# Designing a minibinder for a Streptomyces DUF2750 protein

The target is a DUF2750 domain-containing protein from Streptomyces, possibly represented here by just one domain. Its binding site consists mostly of strands and loops, with a small helical contribution.

Target sequence: MPETQRNIASFSSAPNGWRVAIADTRDKELIIAPIVGWACLTSDAPYAHMGDGDLDPLVLWNNLNDPFVSLLSQTLDDWGSGSDKGRHHVHEILPPEHEPSQVPEGWSVRT

The starting design, a 72-residue minibinder: SKDPDIELIKDPEEFVKKYKDEIKKALGDIKDVKELKKAMENGDSPVVHYKNYAFVLILFKGELYIFPIKLN

This is the structural model for those sequences.
């Protein structure tokens, strides 16, 4: 079903080392995942954290034996349903060789 | 239209031969799968454009995958 992919006008690779840090407020954890590239969306109905013309990262999620790849906006929408509403949010977009900043006290970091 | 998923490249050596020109545009001359994997670990991932798709090459746990992105 095509409902898992946005309308994308163009796509460019991200340099190696770009990552996203996702805050999991239930488990008090930053989830770090590689960004493989940037999608320029054509949709006029962007998701709340991604405005019109914003670049939407394509993220490689490393939680499984097989790779899972998805647009960040899509993943956050999918994760934010039901009892998990508000559980996850973008903490930071990390350039190569940068460490997460302002990590909340008592939180762990998972890669 | 069909919803594309990430796919394992079953025959990576055949892939490198077949798409040599597209890979060259992204990474320079790449002779075999070993060189491709090394280049991807150190630098940019190739994006192969064909018709209205961008095919993203992904290295994951030592295996090569392709992810098609439909462009509009």
């Amino acid at each position: 079903m095509p409902e898992t992919q946005r309308n994308i006008a163009s796509f460019s690779s991200a340099p190696n080392g770009w990552r996203v840090a996702i805050a999991d407020t239930r488990d008090k954890e930053l989830i770090i995942a590689p960004i493989v590239g940037w999608a320029c969306l054509t949709s006029d109905a962007p998701y709340a954290h991604m405005g019109d013309g914003d670049l939407d990262p394509l993220v490689l999620w490393n939680n499984l034996n097989d790779p899972f790849v998805s647009l960040l906006s899509q993943t956050l929408d999918d994760w934010g349903s039901g009892s998990d509403k508000g559980r996850h949010h973008v903490h930071e977009i990390l350039p190569p060789e940068h460490e997460p900043s302002q990590v909340p006290e008592g939180w762990s970091v998972r890669t | 239209s069909k919803d594309p998923d990430i796919e394992l490249i079953k025959d990576p050596e055949e892939f490198v031969k077949k798409y040599k020109d597209e890979i060259k545009k992204a990474l320079g001359d790449i002779k075999d799968v070993k060189e491709l994997k090394k280049a991807m670990e150190n630098g940019d991932s190739p994006v192969v454009h064909y018709k209205n798709y961008a095919f993203v090459l992904i290295l994951f746990k030592g295996e090569l995958y392709i992810f098609p992105i439909k462009l509009n």

All structures and binding effects described here are computed rather than measured. Each mutant is built on and compared with the current lead, the best design so far.

## 1. D3E and I69L

What happens when the binder takes the conservative substitutions D3E and I69L? Predicted affinity is essentially unchanged, and the starting design remains the current lead. In a binder loop, Asp3 hydrogen-bonds to target Thr4, whereas Glu3 rests against target Gln74, near the like-charged Asp78. On binder strand 4, Leu69 keeps Ile69's contact with target Phe11 but loses Ile8.

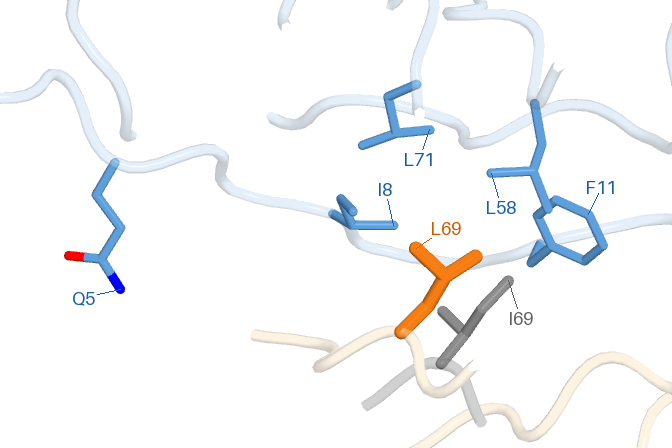
I69L near target Ile8 and Phe11, with the old side chain gray, the new one orange and target residues blue. Each close-up shows one of several predicted models, with close polar atoms joined by dashes; some don't hold up in repeat predictions, and the text doesn't count them.

## 2. D3N and V56L

How does D3N fare alongside V56L? Predicted affinity is much lower. Binder Asn3 trades the bond to target Thr4 for contact with Phe68. On binder strand 3, Leu56 retains target Phe11 and adds Val36. Other contacts appear, but binder Ile58 loses target Val69 and binder Leu71 loses target Ile8. This rearrangement may be the cost, though neither substitution can be singled out.

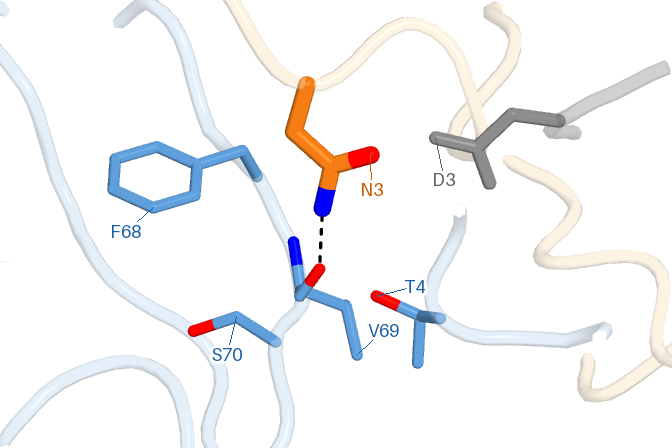
D3N near target Thr4 and Phe68, with the old binder overlaid on the new pose.

## 3. D3A and L71F

What about D3A with L71F, in loops at opposite ends of the chain? The pair is expected to hurt. Binder Ala3 loses the bond to target Thr4, while Phe71 touches target Ala9 and Ser10 instead of Ile8 and Ser10. The binder shifts, and its Asn72 loses hydrogen bonds to target Asn7 and the Ile8 backbone, suggesting a loosened tail.

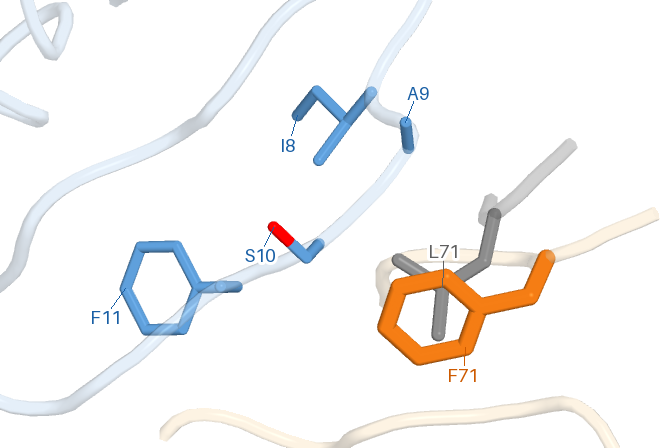
L71F beside target Ile8, Ala9 and Ser10.

## 4. L71G

What does L71G do alone? It sharply lowers predicted affinity. Binder Leu71 lies against target Ile8 and Ser10, but the glycine mutant cannot be reliably placed on the target. Glycine removes the side chain and frees the backbone, so leucine probably helps anchor this end.

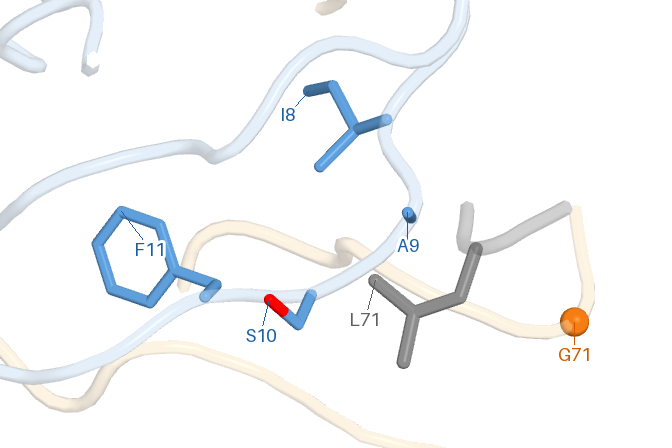
L71G overlaid on the earlier pose, near target Ile8 and Ser10.

## 5. K70Q

Does K70Q, which removes a charge from strand 4, matter? Predicted affinity stays about level, and the substitution is not kept. Binder Lys70 only grazes target Gln5 and Ile8, and Gln70 just brushes Ile8. Such a peripheral position plausibly accepts either long, polar side chain.

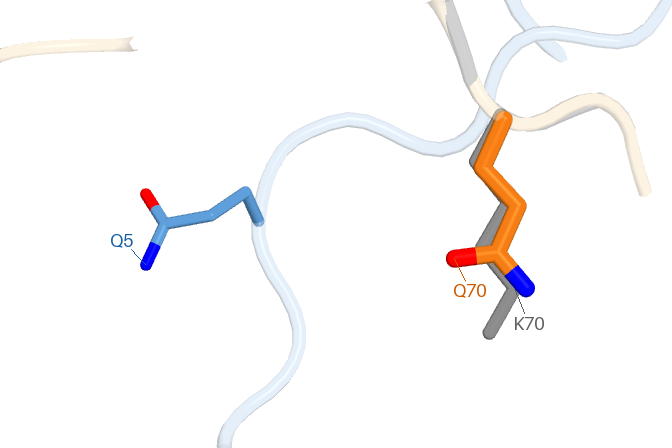
K70Q near target Gln5.

## 6. F60Y

What follows when F60Y adds a hydroxyl on strand 3? Predicted affinity is lower. Binder Phe60 contacts target Leu60, Asn62, Asp66 and Pro67, of which tyrosine retains only Asn62. The hydroxyl needs room and a hydrogen-bond partner, which may draw the ring away from its nonpolar neighbors.

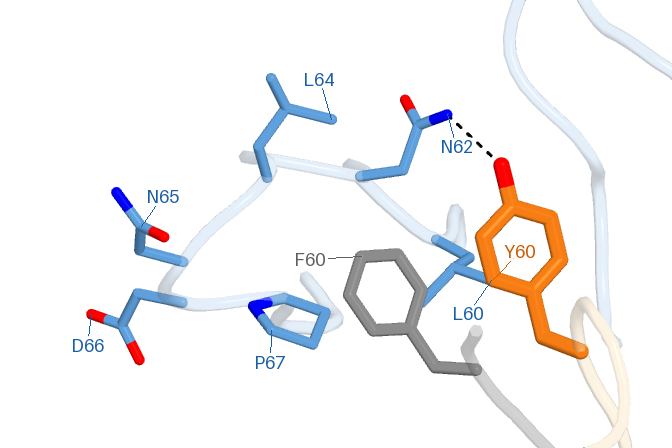
F60Y among target Leu60, Asn62, Asp66 and Pro67.

## 7. P4K and I69A

How does the binder respond to P4K with I69A? Together they are expected to hurt badly. Binder Pro4 only skims target Gln5, while binder Ile69 sits against target Ile8 and Phe11. The mutant has no dependable bound arrangement. Lost hydrophobic bulk at position 69 is a likely cause, although replacing the rigid loop proline may contribute.

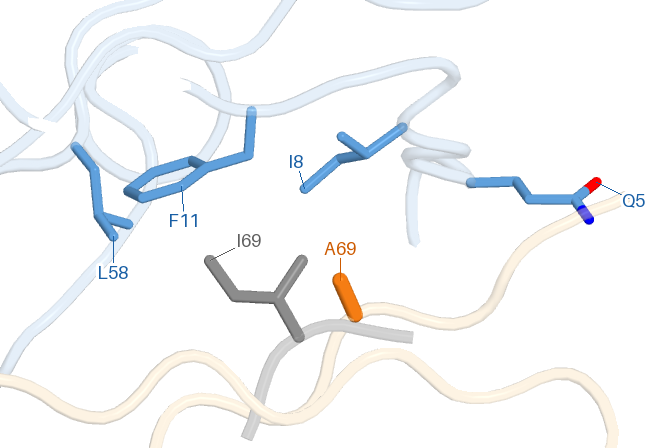
I69A near target Ile8, Phe11 and Leu58.

## 8. D3F

What if D3F puts an aromatic ring in the opening loop? The mutant has lower predicted affinity. Binder Phe3 exchanges the bond to target Thr4 for packing against target Ile8 and Leu71, while binder Ile58 loses target Val69. The Glu3 mutant gives up the same bond without a net penalty, so lost charge or disturbed packing is the likelier explanation.

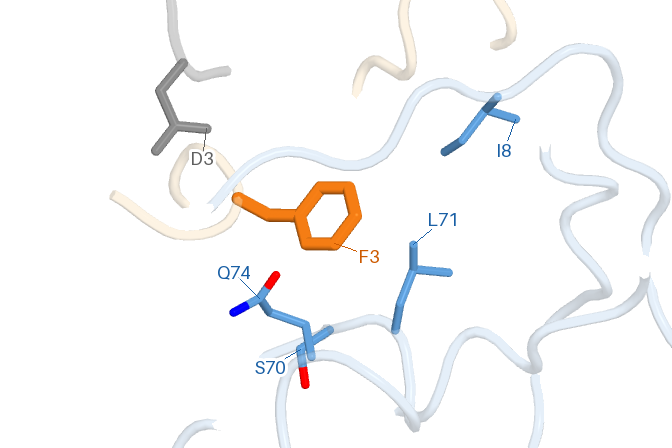
D3F near target Ile8 and Leu71, with the old binder overlaid on the new pose.

## 9. F60I

How does F60I, replacing a ring with a branched side chain, turn out? Predicted affinity is higher, and this mutant becomes the current lead. Binder Ile60 keeps target Leu60 and Pro67 while leaving the polar Asn62 and Asp66. Elsewhere, binder Ala54 gains target Phe11, and binder Ile6 loses target Pro67. Isoleucine favors strands and may fit this nonpolar patch neatly.

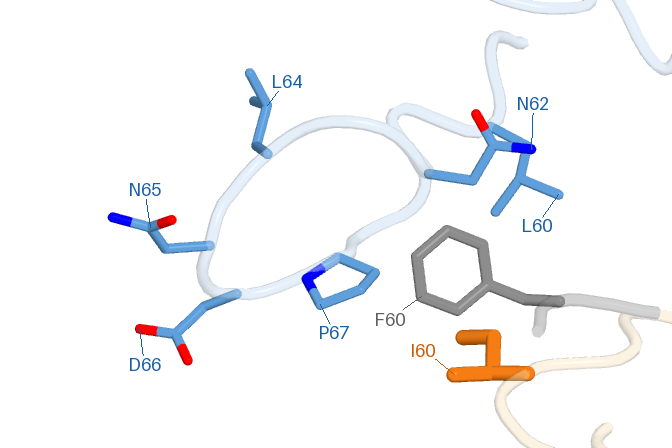
F60I beside target Leu60, Asn62 and Pro67.

## 10. A39P and F67W

What comes of combining A39P in helix 2 with F67W on strand 4? Predicted affinity is far lower. Binder position 39 makes no lasting target contact as either residue. Binder Phe67 rests on target Val69, but Trp67 meets target Phe11 and Ser13 as the binder moves. Proline could distort the helix, and tryptophan could crowd the interface; this mutant cannot separate the effects.

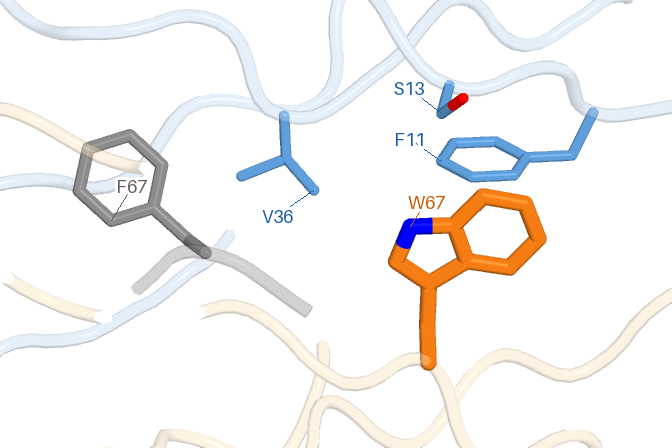
F67W near target Phe11 and Ser13, with the old binder overlaid on the new pose.

## 11. D5N and F67W

And if F67W is paired with D5N? This combination is expected to hurt severely. No convincing complex emerges to preserve the contact between binder position 67 and target Val69. Binder Asp5 lies in a loop with no persistent target partner, so suspicion falls on tryptophan, without proof.

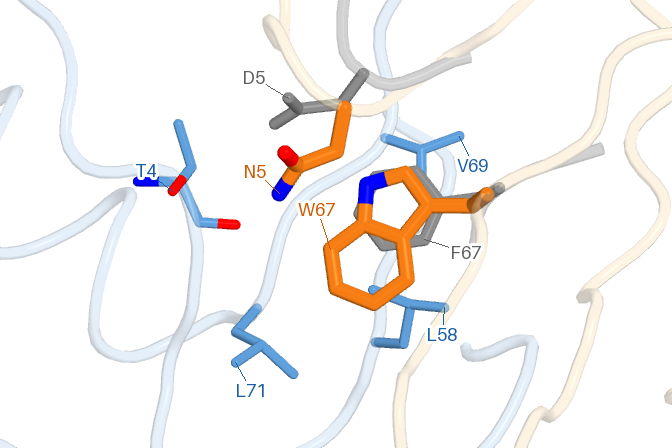
F67W and D5N with target Thr4, Leu58 and Val69.

## 12. I60R

What happens when I60R brings a positive charge to strand 3? Predicted affinity drops steeply. Binder Ile60 nestles against target Leu60 and Pro67, whereas the mutant's placement is uncertain. Burying a long, charged side chain against these nonpolar residues would probably be costly.

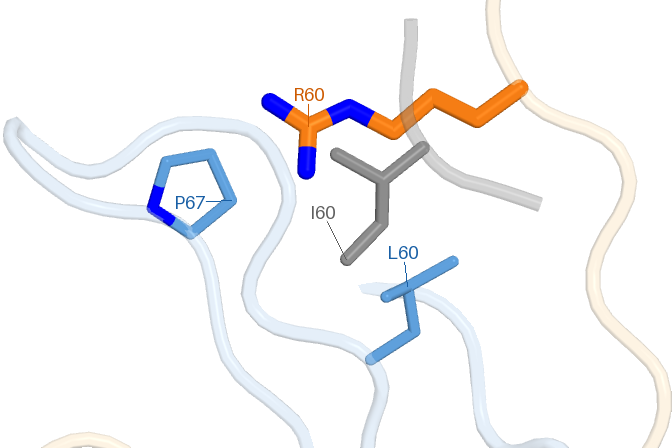
I60R beside target Leu60 and Pro67.

## 13. G43Y and S45V

Do the loop substitutions G43Y and S45V help or hurt? They are expected to hurt. Binder position 43 barely reaches target Asn16 either way. Binder Ser45 only brushes target Ser13 and Val36, while Val45 packs against Ser13 and forms a backbone hydrogen bond with it. Binder Asp44 gains target Pro15 and Asn16, but binder Leu71 loses target Ser10. These changes, mostly gains, do not readily explain the result.

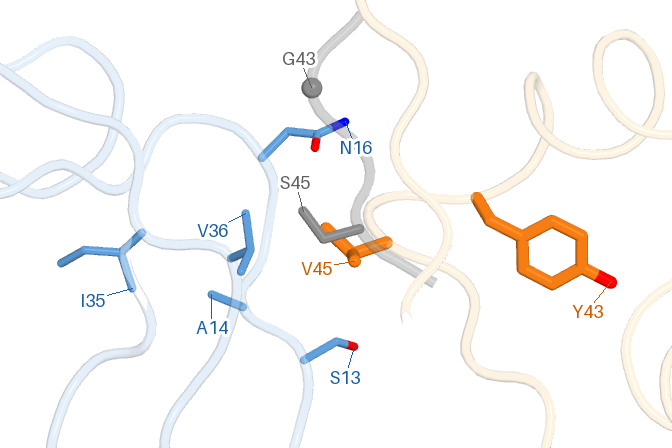
S45V and G43Y near target Ser13, Asn16 and Val36.

## 14. F67W

What does F67W do by itself? It leaves predicted affinity much lower. Binder Trp67 keeps phenylalanine's contact with target Val69 and adds Phe68, so the contacts alone offer no explanation. The larger ring may fit awkwardly, and its penalty needs no accompanying substitution.

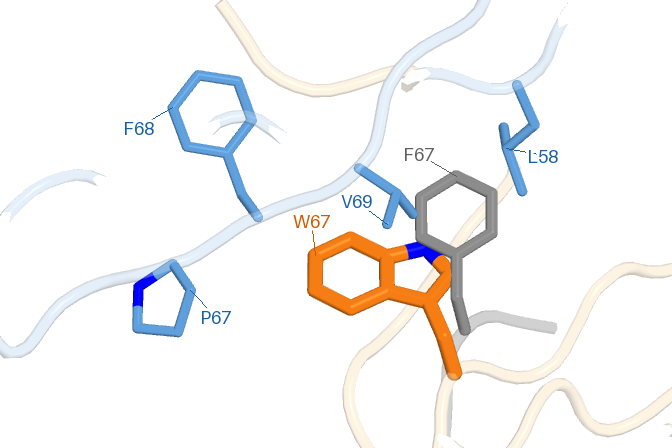
F67W among target Leu58, Phe68 and Val69.

## 15. I60F and P68R

What if I60F restores phenylalanine while P68R changes strand 4? The pair is expected to help, and both substitutions pass into the current lead. Binder Phe60 touches target Asn62 and Pro67, where Ile60 touches Leu60 and Pro67. Binder Pro4 gains target Gln5, and binder Asn72 loses its bond to target Asn7. Neither proline nor arginine at binder position 68 steadily engages the target, so the benefit may be indirect: replacing proline restores a backbone NH and could regularize the strand.

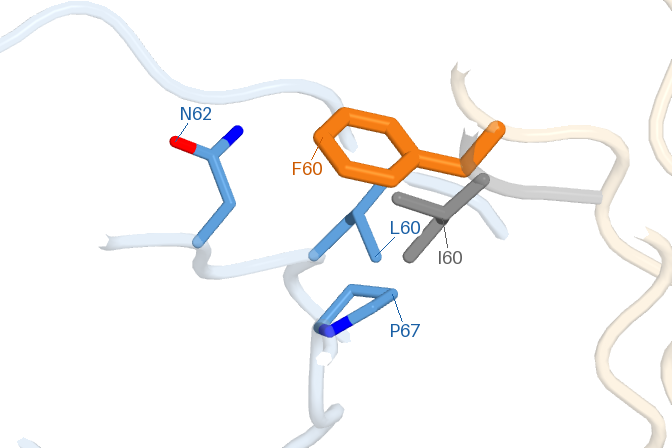
I60F near target Leu60, Asn62 and Pro67, with the old binder overlaid on the new pose.

## 16. F67W

How does F67W behave with binder Arg68 next door? Predicted affinity is far lower. In the current lead, Phe67 lies against target Phe68 and Val69; with tryptophan, no trustworthy binding geometry is found. This again suggests limited room for the larger ring.

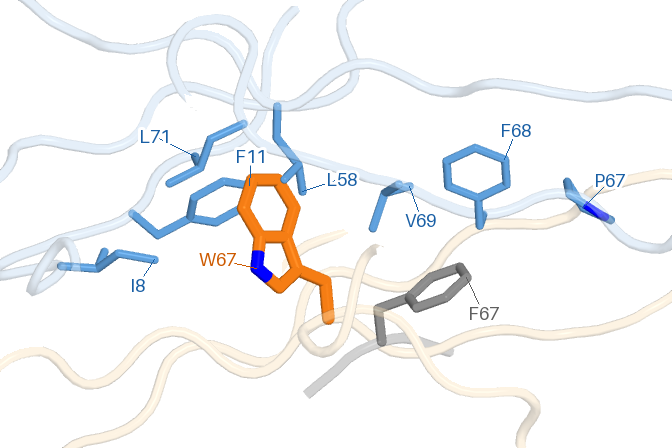
F67W overlaid on the earlier pose, near target Leu58, Phe68 and Val69.

## What this target wants

The best design overall is mutant 15: SKDPDIELIKDPEEFVKKYKDEIKKALGDIKDVKELKKAMENGDSPVVHYKNYAFVLILFKGELYIFRIKLN

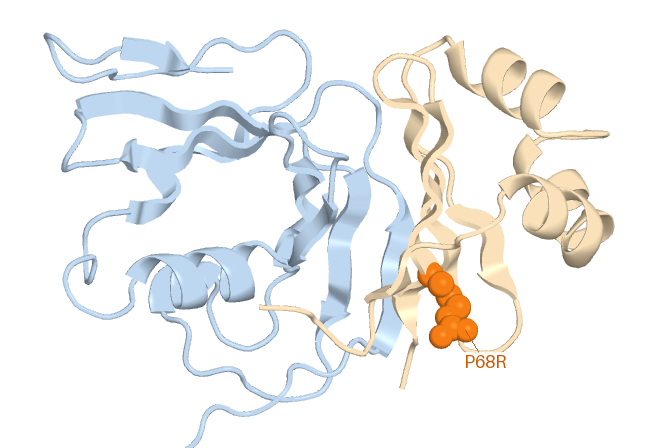
The final complex, with the target pale blue, the binder pale orange and the P68R side chain as orange spheres.

Its predicted affinity is far higher than the starting design's. Because position 60 returns to phenylalanine, P68R is the only net substitution and accounts for that gain. Ile60 with Arg68 remains untested.

The predictions favor a hydrophobic sheet face on the binder. Its Val47, Ala54, Val56 and Ile69 gather around target Phe11, its Ile58 meets target Val36 and Leu60, and its Tyr65 covers target Asp66 and Pro67. Hydrogen bonds join binder Ser1 to target Asp78, binder Asn42 and Asp44 to target Asn16, and binder Asn72 to the backbone of target Ile8.

On the binder, the predictions prefer phenylalanine at 67, leucine at 71, isoleucine or phenylalanine at 60, and arginine over proline at 68. More tentatively, they favor isoleucine or leucine at 69 and an acidic residue at 3. They argue against tryptophan at 67, tyrosine or arginine at 60, phenylalanine at 3, glycine at 71 and probably alanine at 69.